Side-chain substitutions in a minibinder against an Azospirillum ribbon-helix-helix protein

The starting design was a helical minibinder of 90 residues, modelled against a ribbon-helix-helix domain-containing protein from Azospirillum. It sat with its second helix across a largely helical face of the target, flanked by its first helix and by the loop leading into its fifth. All structures and outcomes described here came from computation, and none was measured in an experiment.

Target sequence: MQMRNIRVNGKRTSMKLMPVEWESLEEICTREHMTMSELVSKIDAERQDSDNLTGCVRVFALCYFRKAAGLSEPMPRHRAPETIAYAAE

Starting binder sequence: PTKEEMEEREKLALKETLVKIIDNGKMNYYVLAIIFSMLMELKDGEEAFRKILKELSPEQRKVVKENAKKIKEEDEDNKLLKRIVKEVLN

On the binder's second helix, Tyr30 lay over the target's Val20 and Phe65, Ile34 and Met38 met the target's Arg58 and Leu62, and Glu41 formed a salt bridge with that arginine. The first helix ran past the target's Arg66 and Leu71. Each candidate was built on the best design so far, called the template, and compared with it.

The first candidate, Ile21→Arg, was strongly disfavored by the calculation. On the binder's first helix, the isoleucine had rested against the target's Arg66 and Leu71, whereas the arginine variant could not be placed reliably on the target. A positive charge beside target Arg66, replacing a nonpolar contact, was a plausible cause.

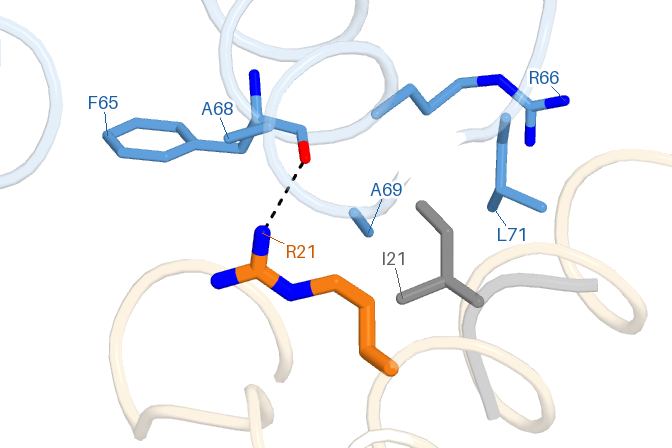
Binder Ile21→Arg near target Arg66, Ala69 and Leu71, with the old side chain in gray, the new one in orange and target residues in blue. Throughout, dashed lines are the polar contacts of just the one model drawn; the text counts only contacts that most of the models share.

Glu10→Ser/Tyr30→Leu was expected to reduce affinity greatly. Binder Tyr30 had spanned the target's Val20, Glu23, Ser24, Glu27 and Phe65, and leucine no longer reached Phe65. Binder Ser10 met target Pro81 where the glutamate had lacked a steady partner, while the salt bridge from binder Lys20 to target Glu73 disappeared. The lost aromatic contact may have mattered, but the two substitutions were not separated.

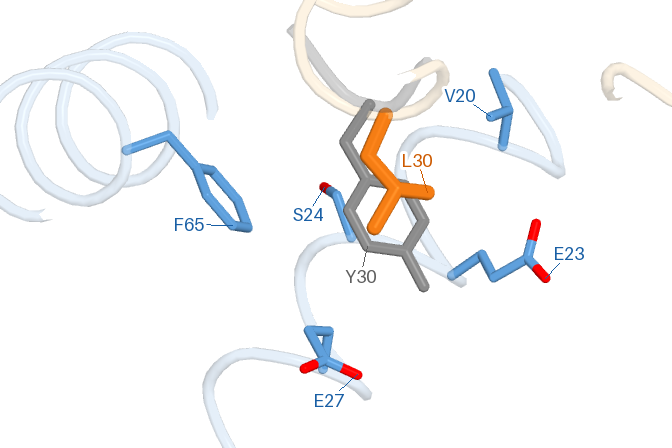
Binder Tyr30→Leu with target Val20, Glu23, Ser24, Glu27 and Phe65.

The calculation also weighed heavily against Phe36→Asp. This phenylalanine on the binder's second helix had lain against target Met18, and with aspartate no dependable complex emerged. Methionine pairs well with an aromatic ring, and probably offered a short carboxylate nothing to offset the cost of shedding water.

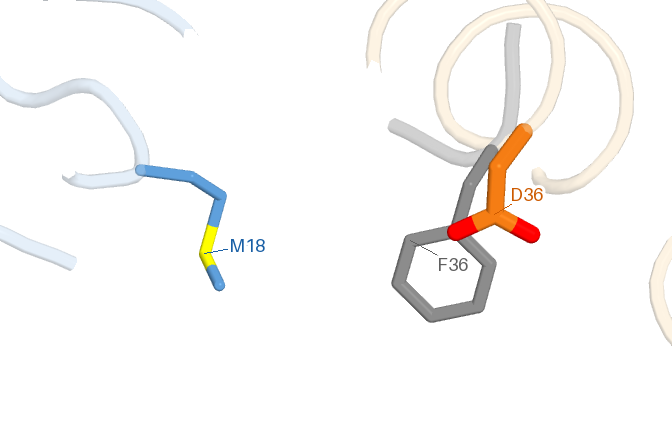
Binder Phe36→Asp beside target Met18.

With Tyr30→Glu, predicted affinity fell sharply. The glutamate still touched the target's Val20 and Ser24, but it lost the target's Glu27 and Phe65 and brought a negative charge close to target Glu23. This suggested a double penalty of reduced packing and electrostatic repulsion.

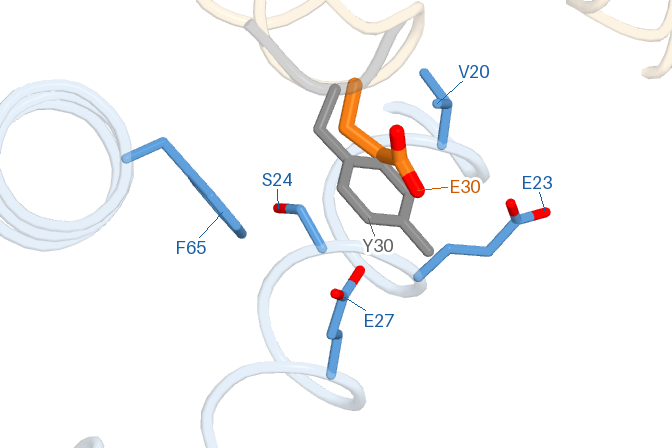
Binder Tyr30→Glu among target Val20, Glu23, Ser24, Glu27 and Phe65.

The pair Ile21→Val/Met38→Asp was strongly disfavored by the calculation. Binder Ile21 had contacted the target's Arg66 and Leu71, and binder Met38 the target's Arg58, Val59 and Leu62. The candidate had no trustworthy binding arrangement. Aspartate seemed poorly suited to that partly nonpolar patch despite the nearby arginine, although the shorter valine could have contributed too.

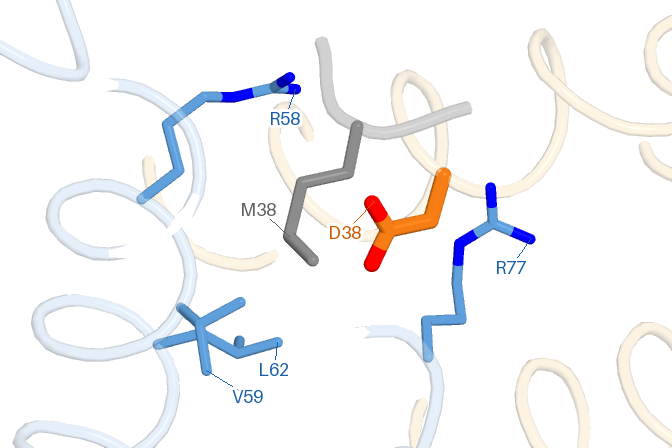
Binder Met38→Asp with target Arg58, Val59 and Leu62.

A large loss of affinity was predicted for Tyr30→Asp. Where the binder's tyrosine had bridged the target's Val20 and Phe65, aspartate left the docking too uncertain for contacts to be read. Being shorter than glutamate and equally charged, it presumably covered little of this patch and was repelled by its acidic residues.

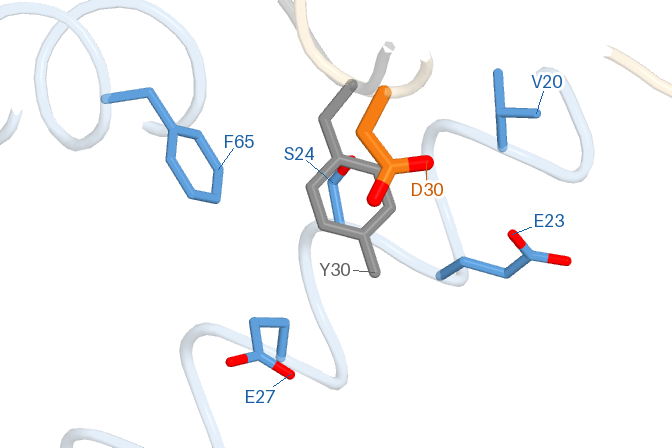
Binder Tyr30→Asp shown against target Val20, Glu23, Ser24, Glu27 and Phe65.

Ser37→Gly was likewise expected to reduce affinity substantially. The binder's serine had hydrogen-bonded to the target's Glu21 and Arg58, while glycine only grazed those residues and target Met18. Removing the hydroxyl eliminated the side-chain bonds, and the flexibility of glycine may also have loosened the second helix.

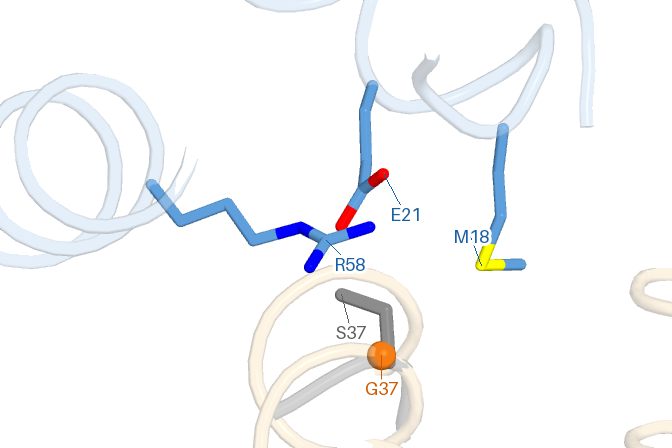
Binder Ser37→Gly near target Met18, Glu21 and Arg58.

Ile34→Val was disfavored by the calculation, though less severely. From the middle of the binder's second helix, isoleucine had reached the target's Arg58, Ala61 and Leu62, and valine kept only the arginine contact. Being one carbon smaller apparently left this nonpolar space underfilled. The starting design remained the template.

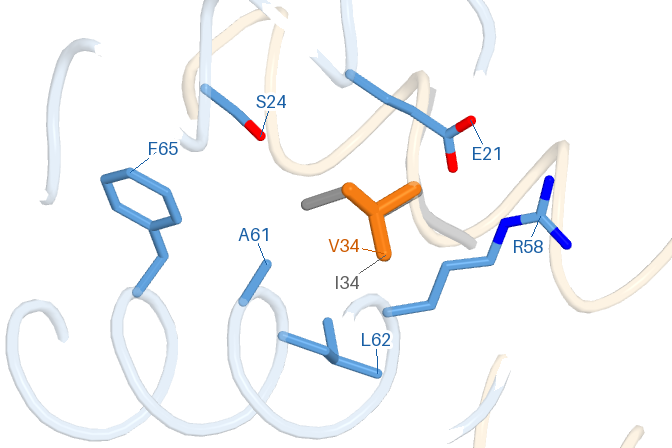
Binder Ile34→Val with target Arg58, Ala61, Leu62 and Phe65.

Lys20→Glu was expected to enhance affinity. On the binder's first helix, lysine had touched target Leu71 and paired with target Glu73. The glutamate formed a salt bridge with target Arg66 instead, and binder Asn24 settled against target Leu71, although binder Thr17 lost its contact with the arginine. The charge reversal plausibly suited a position so close to a positive target residue, and this candidate became the template.

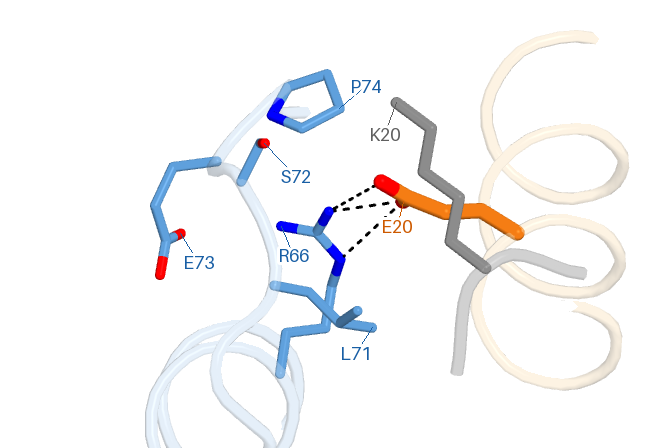
Binder Lys20→Glu near target Arg66, Leu71 and Glu73.

The calculation favored Tyr29→Lys, near the start of the binder's second helix. In the template, the tyrosine had only leaned on target Val20. Lysine preserved that contact and added a salt bridge to target Glu23, probably benefiting from a hydrocarbon stem that could pack and a charged tip that complemented the acid. It was carried forward together with binder Glu20.

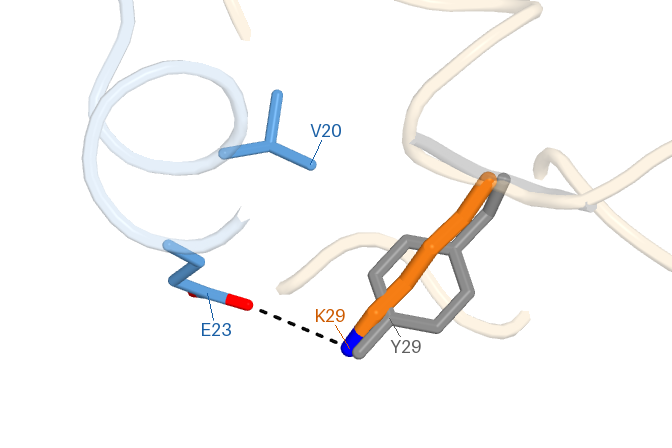
Binder Tyr29→Lys beside target Val20 and Glu23.

Met38→Leu left predicted affinity about the same. In this template the binder's methionine contacted only target Arg58, and leucine added target Val59. The binder's Glu10 and Glu41 also gained salt bridges to target Arg79, yet the extra contacts brought no clear advantage. Either nonpolar side chain appeared adequate, and methionine stayed.

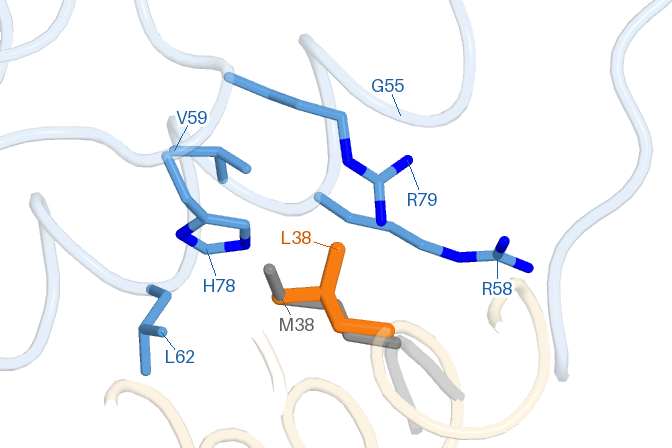
Binder Met38→Leu with target Arg58, Val59, Leu62 and Arg79.

Lower affinity was expected from Ser37→Ala/Leu81→Phe. Binder Ala37 still touched target Arg58 but could not make the serine's hydrogen bonds to it or to target Glu21. On the binder's fifth helix, Leu81 had contacted target Met18, whereas phenylalanine found no steady partner. Either loss could have been responsible, and neither substitution was kept.

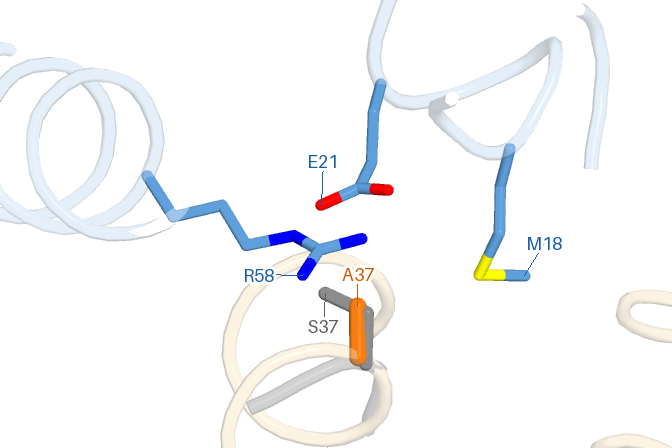
Binder Ser37→Ala among target Met18, Glu21 and Arg58.

Tyr30→His was heavily disfavored by the calculation. Histidine retained the target's Glu23, Ser24 and Phe65 and even hydrogen-bonded to that serine, but it lost the target's Val20 and Glu27. A smaller ring with an added polar bond was apparently no replacement for coverage of the whole patch.

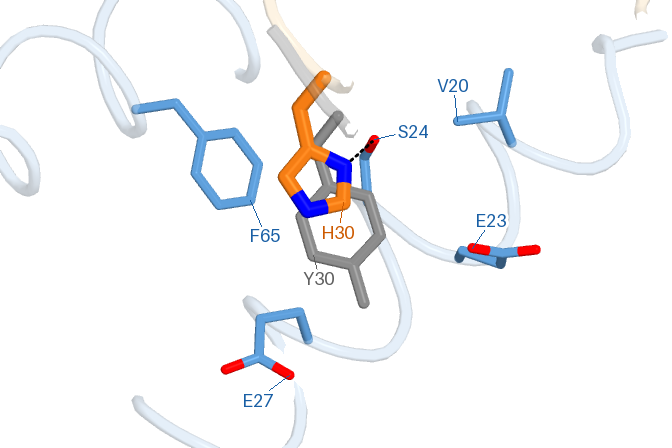
Binder Tyr30→His with target Val20, Glu23, Ser24, Glu27 and Phe65.

Asp75→Glu, in the loop before the binder's fifth helix, was expected to reduce affinity. Aspartate had hydrogen-bonded to the backbone of target Met1 and nestled against that residue and target Pro19. Glutamate kept only the proline contact. Since the charge was unchanged, the extra length probably moved the carboxylate out of bonding position.

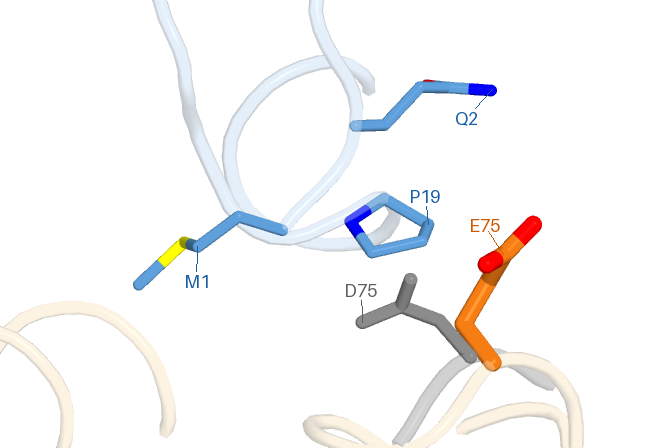
Binder Asp75→Glu near target Met1, Gln2 and Pro19.

For Lys26→Trp/Tyr30→Met, the calculation indicated a steep drop in affinity. Lys26, in the loop after the binder's first helix, had touched target Ala69, and binder Tyr30 had covered its usual patch. The candidate yielded no credible bound structure. The result agreed with the other replacements of this tyrosine, but the bulky tryptophan could have shared the blame.

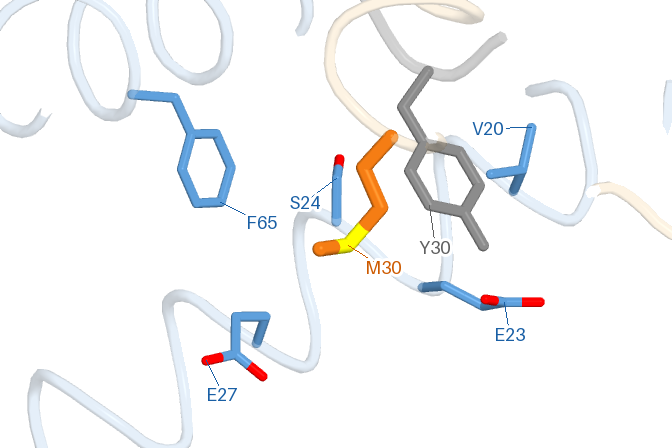
Binder Tyr30→Met among target Val20, Glu23, Ser24, Glu27 and Phe65.

Ile21→Met/Asn78→Ser was favored by the calculation. Binder Met21 kept the isoleucine's contact with target Arg66 and extended to target Ala69. On the binder's fifth helix, Asn78 had rested on target Pro19, which serine only brushed. Elsewhere, the binder's Val31 and Ala33 gained contacts with the target's Leu62 and Met18, respectively, while binder Ser37 lost its hydrogen bond to target Arg58. Broader nonpolar packing was a possible explanation, though neither substitution could be credited alone. Both entered the template.

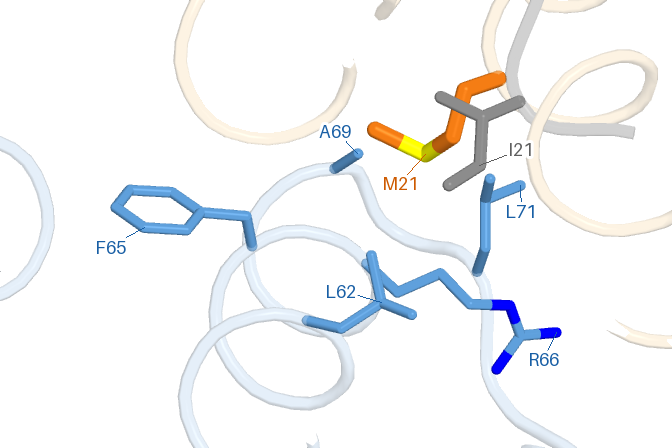
Binder Ile21→Met with target Phe65, Arg66, Ala69 and Leu71.

Glu20→Met made no appreciable difference to predicted affinity. The binder's glutamate had formed a salt bridge with target Arg66 and touched target Leu71, while methionine simply lay against the arginine. The salt bridge therefore seemed replaceable, and the earlier gain at this position may have owed much to removing lysine's positive charge. The template kept glutamate.

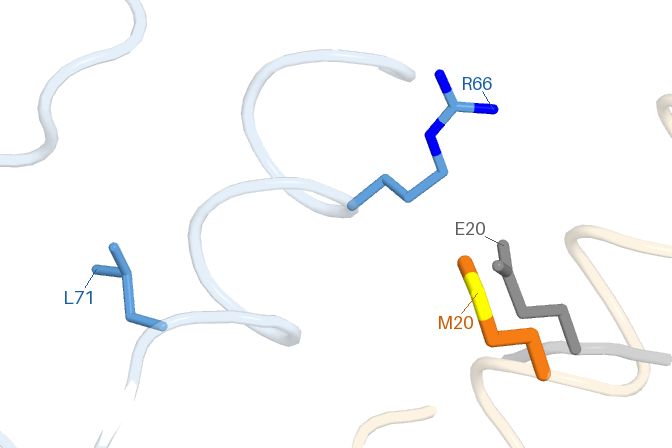
Binder Glu20→Met beside target Arg66 and Leu71.

The best design of the series carried Lys20→Glu/Ile21→Met/Tyr29→Lys/Asn78→Ser. The calculation strongly favored it over the starting design, and its interface was predicted with confidence.

Final binder sequence: PTKEEMEEREKLALKETLVEMIDNGKMNKYVLAIIFSMLMELKDGEEAFRKILKELSPEQRKVVKENAKKIKEEDEDSKLLKRIVKEVLN

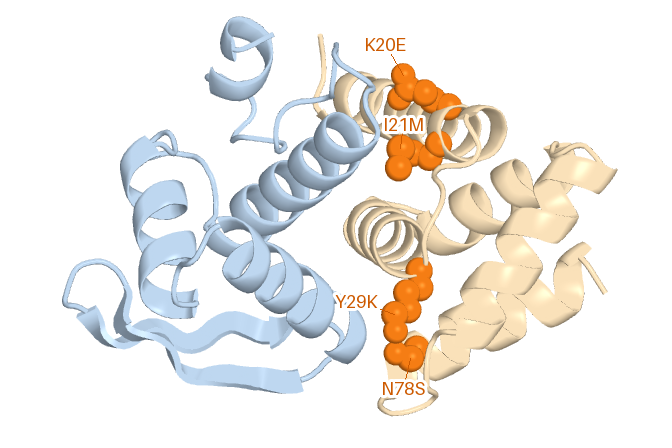
The whole final complex, with the target in pale blue, the binder in pale orange and the side chains that differ from the start as orange spheres.

Taken together, the predictions favored a binder whose second helix carried the interface. On that helix they preferred tyrosine at position 30, large enough to span the target's Val20, Glu27 and Phe65, and isoleucine at 34 to reach the target's Ala61 and Leu62. They also favored phenylalanine at 36 against target Met18 and serine at 37 to hydrogen-bond with target Glu21. Binder position 38 accepted either methionine or leucine.

Around that core, the predictions favored lysine at binder position 29 facing target Glu23, glutamate or methionine at 20 beside target Arg66, and a short aspartate at 75 for the backbone of target Met1. Methionine at binder position 21 was favored in combination with serine at 78. The changes to avoid, by the same calculations, were positive charge near target Arg66, acidic side chains on the nonpolar patches or at binder position 30, and smaller residues that gave up packing or hydrogen bonds along the second helix.